Client: The target is FAD assembly factor SdhE from Guyparkeria.

Target sequence: MFEDERRARLRWRCRRGLRELDLLLGPFAERQLPVLAPDELDTLDRLLTAADQDLQSWFLGRERPSDDSLADLVERIRQQARSSE

Starting antibody Fv: VH: QVQLQQSAAELARPGASVKMSCKASGYTFTEIAVHWIKQRPGQGLEWIGYIFPAGDDIEYNQKFRDKTTLTADKSSSTAYMQLSSLTSEDSAVYYCARDTENYPGFPYWGQGTLVTVSA VL: QAVVTQESALTTSPGETVTLTCRSSTGLVANSQEVNWVQEKPDHLFTGLIGGTSNRIPGVPARFSGSLIGDKAALTITGAQTEDEAIYFCALVTSDGHVFGGGTKLTVL

Co-folded model of the target and the binder:
Amino acid sequence: MFEDERRARLRWRCRRGLRELDLLLGPFAERQLPVLAPDELDTLDRLLTAADQDLQSWFLGRERPSDDSLADLVERIRQQARSSE
Amino acid sequence: QVQLQQSAAELARPGASVKMSCKASGYTFTEIAVHWIKQRPGQGLEWIGYIFPAGDDIEYNQKFRDKTTLTADKSSSTAYMQLSSLTSEDSAVYYCARDTENYPGFPYWGQGTLVTVSA
Amino acid sequence: QAVVTQESALTTSPGETVTLTCRSSTGLVANSQEVNWVQEKPDHLFTGLIGGTSNRIPGVPARFSGSLIGDKAALTITGAQTEDEAIYFCALVTSDGHVFGGGTKLTVL
Repeated sequence: MFEDERRARLRWRCRRGLRELDLLLGPFAERQLPVLAPDELDTLDRLLTAADQDLQSWFLGRERPSDDSLADLVERIRQQARSSE
Repeated sequence: QVQLQQSAAELARPGASVKMSCKASGYTFTEIAVHWIKQRPGQGLEWIGYIFPAGDDIEYNQKFRDKTTLTADKSSSTAYMQLSSLTSEDSAVYYCARDTENYPGFPYWGQGTLVTVSA
Repeated sequence: QAVVTQESALTTSPGETVTLTCRSSTGLVANSQEVNWVQEKPDHLFTGLIGGTSNRIPGVPARFSGSLIGDKAALTITGAQTEDEAIYFCALVTSDGHVFGGGTKLTVL
């Protein structure tokens, strides 16, 4: 199973069905996900296992993930959303 | 050019099972989820579930979890739905529909498979 | 699970603007919920029109638009045509799947 299917599955998992999350994760999946390195894909995989409530609180900046790699990825997603403005 | 071709109508007895197919063409089958939807005569639409073929990511409407099994064959670009323990309540037209790539939606639908359950 | 409510029937005329609405019992804005729009023509011909509340699906005529008006999703047909006579379903997107409304029968006279 190729890297293309892994990226397709992760792109699918970025769709949460909640407007706030999809506005952040959608552009990220479109623009950044295709060029993530394998270790960054691993981090994204772990991030997407989080509950939507946790994702919302992290993306709003109310909380920070305890894992440094997750925190860095959250910040990258937040920065992508700000650049889209 | 996207097409979803569904299998022929089914006539079945109560208690039996039927398995129907949805052959996809015109896009990369493994990259987009396929949904299944039920329509009974004179009634609206009920969402049954989806399958995302890469990695077999599957979600069921709780109402249908014990009734349905969703599978996919990546080599033939075909999604399947099996209905078990059939009753008259299962008589309906069943559709497959493709999702979109980046936002939710149902852009393309199959022509439907009619299931008739009669004693 | 949410109850999704649509007008049962609406009538319009060619060239008129008509708006169909879709309401969720749980509140679209309060729950950040998205809505899809689907058209059914005879005999069981289904096509998608709008995804994610406002994204016109490629190939759908520009007269169809989706929006959020207050706490309702809206499908607006600007300059209705006779071929727009159909049943229109909205589908609420939730974390546990999709919930369809009962459908609106649009008549174009």

Consultant: All structures and outcomes here are computed rather than measured, with each mutation's effect inferred from a prediction of the interface.

Client: Numbering each chain sequentially, with H: for heavy, L: for light and no prefix for the target, what do H:G55D and H:Y103N do?

Consultant: The pair underperforms in silico. In CDR-H2, H:Asp55 rests against Met1 and Arg9, where glycine only grazed Arg9. In CDR-H3, however, H:Asn103 loses the backbone hydrogen bond that H:Tyr103 made with Arg15. Framework H:Lys74 also loses its salt bridge to Glu5, and H:Glu31 approaches the like-charged Asp4. These costs may outweigh new hydrogen bonds to Glu5 and Arg11. The starting sequence remains the working design.

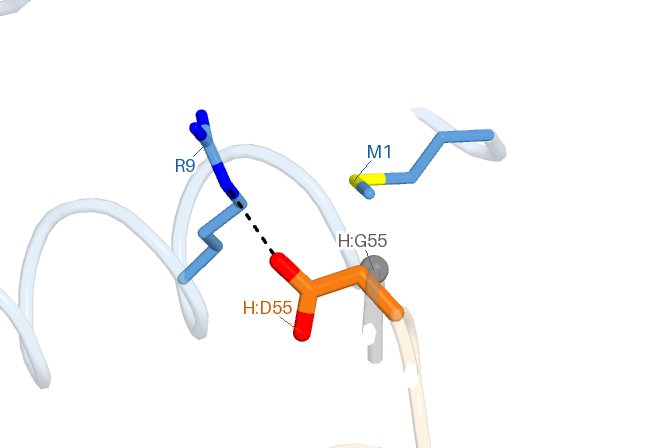
H:G55D beside target Met1 and Arg9, with the old side chain gray, the new one orange and target residues blue. Here and below, any dashes link polar atoms that lie close in one sampled model; the text follows the consensus of the predictions, so the two can differ.

Client: What about H:D99Y with L:N31Y?

Consultant: The calculation strongly disfavors them, and no reliable complex emerges. H:Asp99 in CDR-H3 lay against Trp12 and formed a salt bridge with Arg15, while L:Asn31 in CDR-L1 only brushed Leu18. Replacing a small acid with a neutral ring beside an arginine is a plausible cause, though either mutation could be responsible.

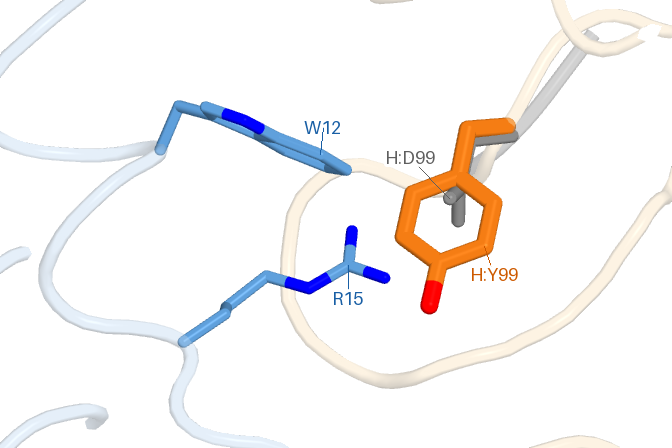
H:D99Y near target Trp12 and Arg15, overlaid on the earlier design's pose.

Client: And a step combining H:P104D and L:Q33Y?

Consultant: The predicted effect is positive. L:Tyr33 keeps glutamine's backbone hydrogen bond with Arg19, lies against Gly17 and Leu18, and hydrogen bonds to Asp52. Tyrosine seems suited to this spot, offering a ring for the target's loop and a hydroxyl for the acid. H:Asp104 has less contact with Arg15 than proline did, although its charge complements this arginine-rich surface. Elsewhere, H:Asp57 gains a salt bridge to Arg13, and L:Glu34 a backbone hydrogen bond with Gly17. The credit cannot be divided, and both mutations enter the working design.

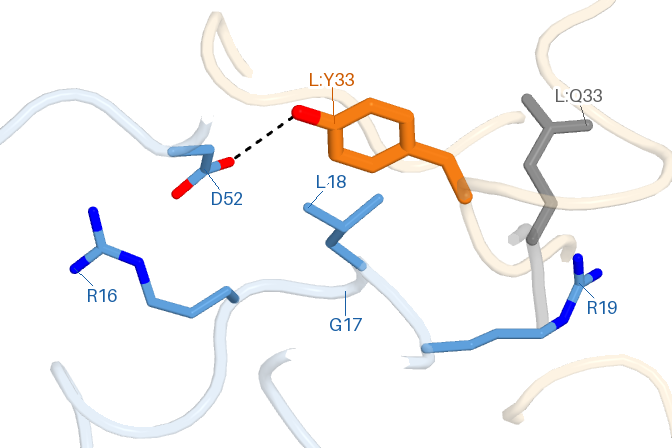
L:Q33Y with target Arg16, Gly17, Leu18, Arg19 and Asp52.

Client: How do L:A30Q and L:T53K fare?

Consultant: They are predicted to be severely damaging, leaving the placement of the antibody uncertain. Both original residues hydrogen bonded with Arg19: L:Ala30 through a backbone contact, and L:Thr53 from CDR-L2. Longer side chains may crowd that arginine, and lysine would bring a positive charge close to it.

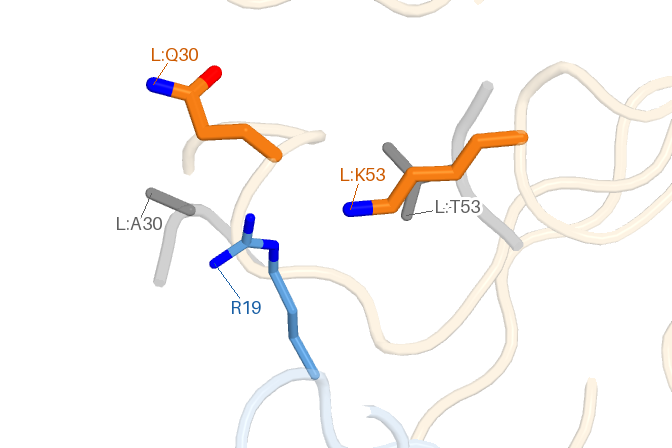
L:T53K and L:A30Q around target Arg19.

Client: Suppose the step is L:S32Y plus L:E34D?

Consultant: That underperforms by a wide margin, with no dependable binding mode. L:Ser32 bonded backbone to backbone with Arg19. L:Glu34 did the same with Gly17 and also formed a salt bridge with Arg19. Aspartate keeps the charge but shortens its reach, while tyrosine adds bulk where the main chains meet. Either could unsettle CDR-L1.

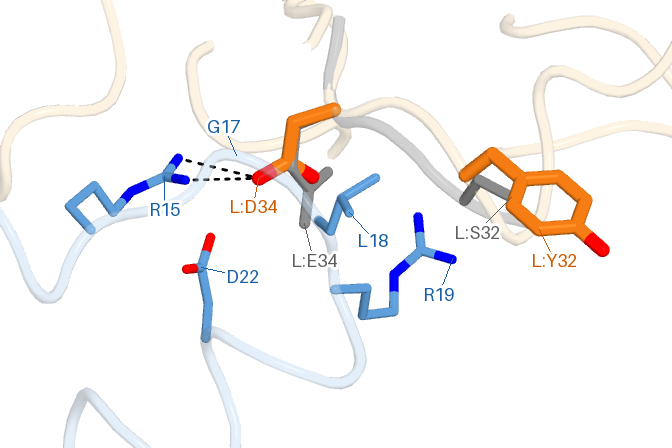
L:E34D and L:S32Y beside target Arg15, Gly17, Leu18, Arg19 and Asp22.

Client: What happens with L:A30M and L:T53F?

Consultant: The predicted effect is strongly negative. L:Met30 makes no consistent target contact, and L:Phe53 leans on Leu18 and Arg19, so the hydrogen bonds from both positions to Arg19 disappear. L:Tyr33 also loses its hold on Gly17, Arg19 and Asp52. New polar contacts to Arg11 and Arg15 do not compensate. Both attempts to enlarge these two residues have fared badly, which suggests limited room around Arg19.

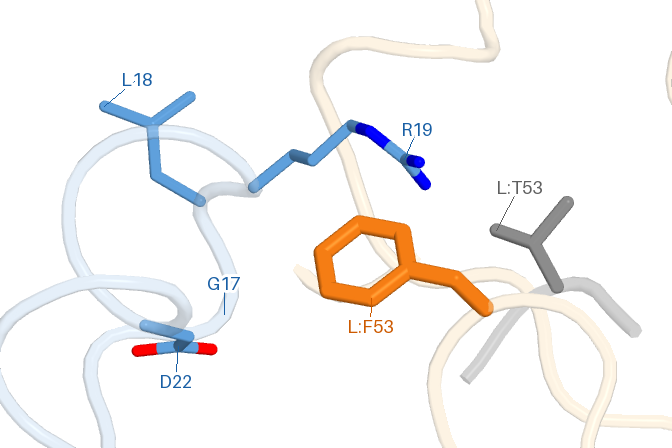
L:T53F with target Gly17, Leu18, Arg19 and Asp22.

Client: How about H:D104P, H:P107A and L:E34T together?

Consultant: This step is heavily disfavored, and the model cannot settle on a complex. Restoring proline removes the acid near Arg15, and threonine cannot reproduce the salt bridge from L:Glu34 to Arg19. Losing negative charge against a basic patch may be the problem. H:Pro107 had no regular target contact, but it could help shape CDR-H3.

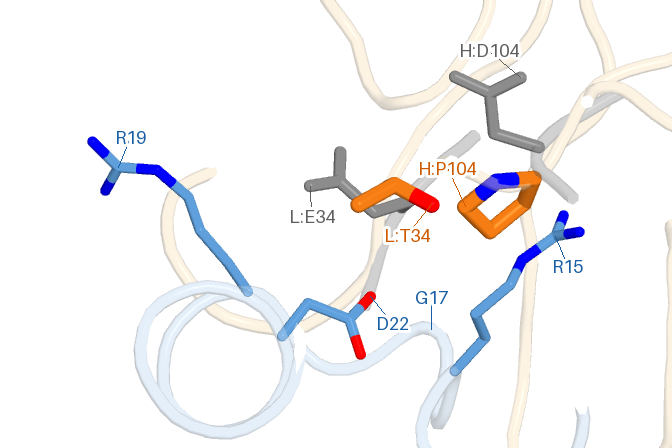
L:E34T and H:D104P near target Arg15, Gly17, Arg19 and Asp22.

Client: What do H:E101Q and L:S32T give?

Consultant: They underperform the working design in silico. H:Glu101 only skimmed Arg11, and glutamine only skims Arg15. L:Thr32 preserves the main-chain bond with Arg19. The losses appear elsewhere: H:Asp57 no longer pairs with Arg13, and L:Tyr33 lets go of Gly17 and Asp52. Removing a charge or adding a branched side chain might shift the fit, but the local contacts do not explain it.

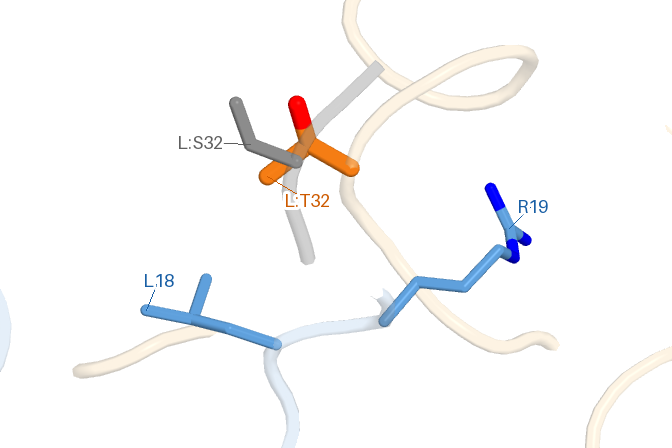
L:S32T beside target Leu18 and Arg19.

Client: And H:N102Y with L:Y33H and L:E34T?

Consultant: The calculation disfavors the combination. H:Tyr102 reaches the target's Arg11, Ala29 and Glu30, whereas asparagine hardly met Arg15. But L:His33 gives up tyrosine's contacts with Gly17, Leu18 and Asp52, and L:Thr34 touches Arg19 without a salt bridge. Despite a new salt bridge from H:Glu31 to Arg11, the heavy chain loses the H:Tyr50 hydrogen bond to Trp12 and the H:Asp57 pairing with Arg13. Added contact at the edge apparently cannot replace these interactions.

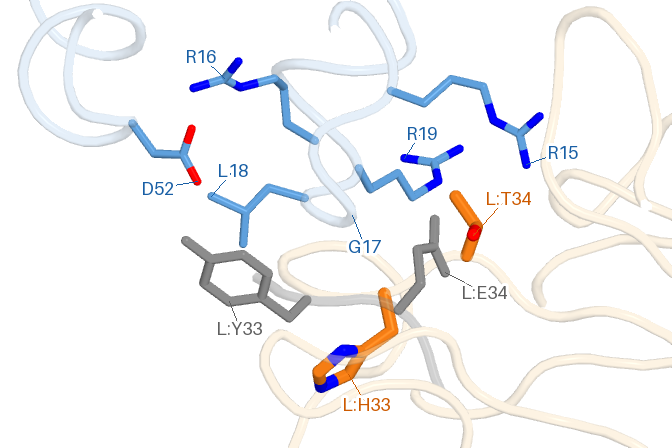
L:E34T and L:Y33H facing the target's Arg15 to Arg19 stretch and Asp52.

Client: What is predicted for H:D99F, L:Y33V and L:S95H?

Consultant: A large negative effect, with no trustworthy docking arrangement. Phenylalanine puts a bulky ring where H:Asp99 sat against Trp12. Valine has neither the reach nor the hydroxyl that let L:Tyr33 span Leu18 and Asp52. L:Ser95 in CDR-L3 was only marginally in contact with Asp52. The first two mutations are the likelier causes, but neither is isolated.

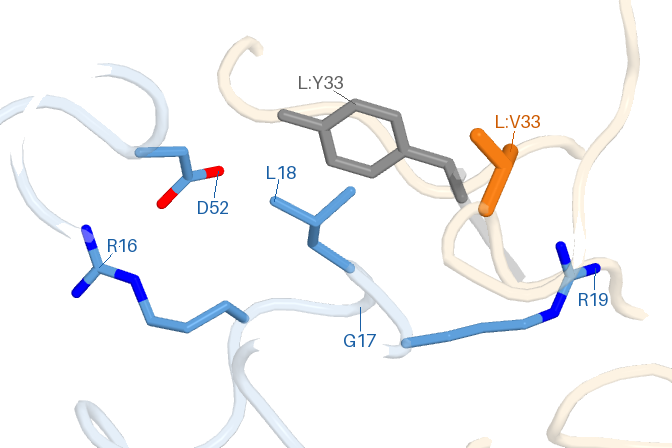
L:Y33V near target Gly17, Leu18, Arg19 and Asp52, overlaid on the earlier design's pose.

Client: How does a step with H:Y103G, L:N31S and L:Y33F compare?

Consultant: It underperforms in silico. In the working design, H:Tyr103 lies along Arg11, Trp12 and Arg15 and hydrogen bonds with both arginines; glycine retains only faint contact. L:Phe33 keeps Leu18 and the backbone bond with Arg19, but loses Gly17 and has no hydroxyl for Asp52. L:Ser31 stays peripheral, like asparagine. Salt bridges to Arg13 and Glu5 also vanish. The pattern suggests that both tyrosines contribute through polar as well as nonpolar contacts.

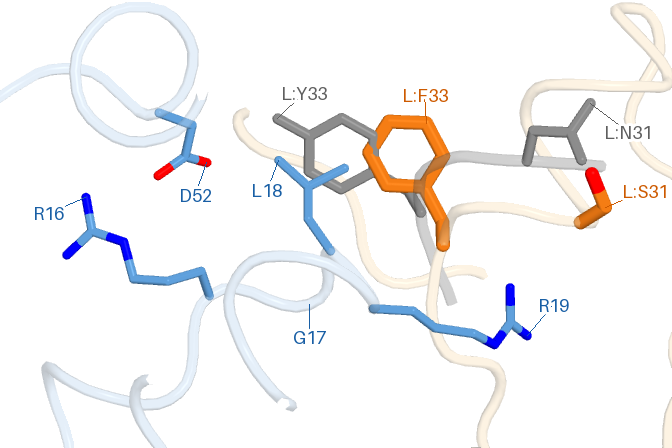
L:Y33F and L:N31S with target Gly17, Leu18, Arg19 and Asp52.

Client: What about H:D99R, H:Y103N and L:Y33A?

Consultant: They are predicted to be very damaging, and the complex is left unresolved. Both tyrosine rings go, one from beside Trp12 and the other from Leu18, while H:Arg99 brings positive charge toward Arg15. Tyrosine, phenylalanine and arginine at H:99 have all accompanied the same result. That hints at a need for a small acid, though other mutations were always present.

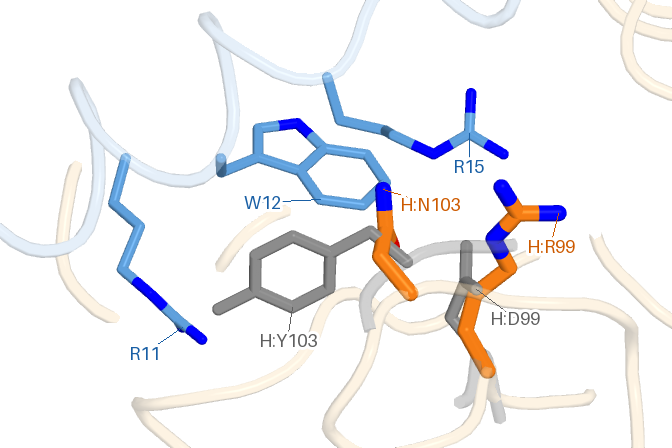
H:Y103N and H:D99R near target Arg11, Trp12 and Arg15, overlaid on the earlier design's pose.

Client: And H:F52A combined with L:E34D?

Consultant: The calculation is firmly against this pair and finds no convincing orientation. H:Phe52 covered Ala8, Arg9 and Trp12 on the target's helix, a surface alanine is too small to span. L:Asp34 again shortens the acid that reached Arg19. Both halves of the interface may suffer.

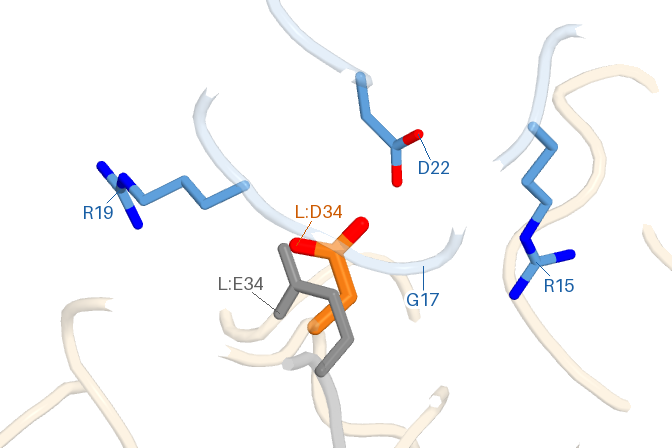
L:E34D with target Arg15, Gly17, Arg19 and Asp22.

Client: What comes of L:L28A, L:S32G and L:S95G?

Consultant: This step outperforms the working design in silico, so all three mutations are carried forward. Their own contacts hardly change: L:Ala28 stays off the target, L:Gly32 keeps the main-chain bond with Arg19, and L:Gly95 still just grazes Asp52. H:Glu59 gains contact with Arg13. Meanwhile, L:Tyr33 loses Gly17 and its backbone bond with Arg19, and L:Glu34 now pairs with Arg15 instead of Arg19. Smaller residues may let the loops settle more comfortably, but the contacts offer no clear explanation.

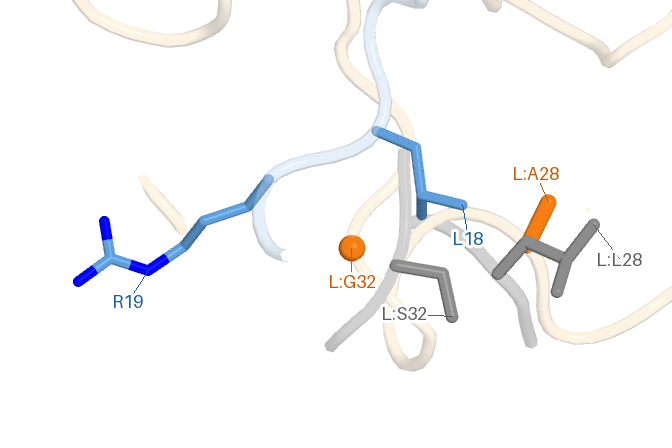
L:S32G and L:L28A, shown with target Leu18 and Arg19.

Client: How do H:A54L, H:E59M and L:E34R perform?

Consultant: They are strongly disfavored. H:Leu54 adds Ala8 to alanine's contact with Glu5. L:Arg34 keeps the bond with Gly17 and turns an unfavorable closeness to Asp22 into a salt bridge. However, it gives up glutamate's salt bridge to Arg15, and H:Met59 abandons the one to Arg13. Matching the target's arginines seems to matter more than satisfying Asp22.

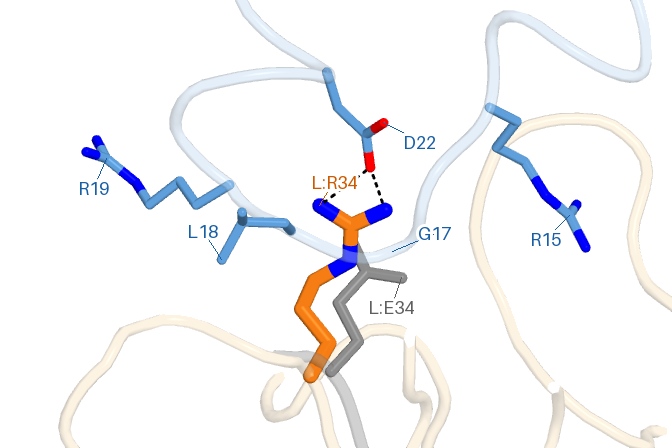
L:E34R among target Arg15, Gly17, Leu18, Arg19 and Asp22.

Client: What about H:F52Q and H:I58M?

Consultant: The predicted effect is sharply negative, with no well-defined complex. H:Ile58 had little contact with Arg13, so suspicion falls on H:Phe52. Glutamine, like alanine, lacks the flat ring that covered Ala8, Arg9 and Trp12, although neither replacement was made alone.

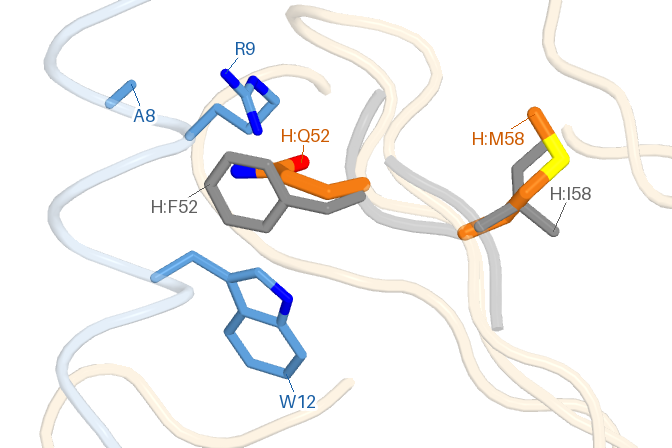
H:F52Q and H:I58M near target Ala8, Arg9 and Trp12, overlaid on the earlier design's pose.

Client: Which design comes out best overall?

Consultant: The one carrying H:P104D, L:L28A, L:S32G, L:Q33Y and L:S95G. It far outperforms the start in silico, and its interface is predicted with confidence.

Final sequence: VH: QVQLQQSAAELARPGASVKMSCKASGYTFTEIAVHWIKQRPGQGLEWIGYIFPAGDDIEYNQKFRDKTTLTADKSSSTAYMQLSSLTSEDSAVYYCARDTENYDGFPYWGQGTLVTVSA VL: QAVVTQESALTTSPGETVTLTCRSSTGAVANGYEVNWVQEKPDHLFTGLIGGTSNRIPGVPARFSGSLIGDKAALTITGAQTEDEAIYFCALVTGDGHVFGGGTKLTVL

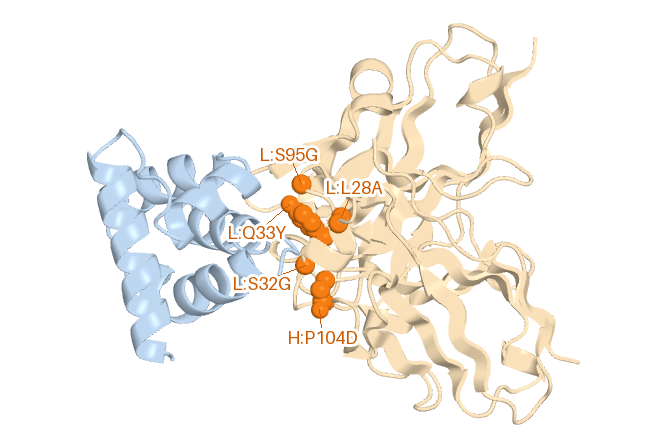
The final complex, with the target pale blue, the binder pale orange and side chains that differ from the start as orange spheres.

Client: So what does this target want from a binder?

Consultant: The predictions favor aromatic residues around Trp12, bordered by acids facing the arginines. H:Tyr50, H:Phe52 and H:Tyr103 surround Trp12, together with the smaller H:Ala33 and H:Asp99. H:Asp57 and H:Glu59 pair with Arg13, while H:Asp104 and L:Glu34 pair with Arg15. The target's Glu5 takes a positive partner, H:Lys74.

Along the Gly17 to Arg19 loop, they favor close main-chain pairing from a small residue at L:32 and glutamate at L:34. Between them, tyrosine at L:33 supplies a ring for Leu18 and a hydroxyl for Asp52.

They disfavor bulk at L:30, L:32, L:53 and H:99, loss of the rings at H:52, H:103 and L:33, and shortening, neutralizing or reversing the acid at L:34. Since every step combined mutations, these preferences are inferences, firmest where different replacements point the same way.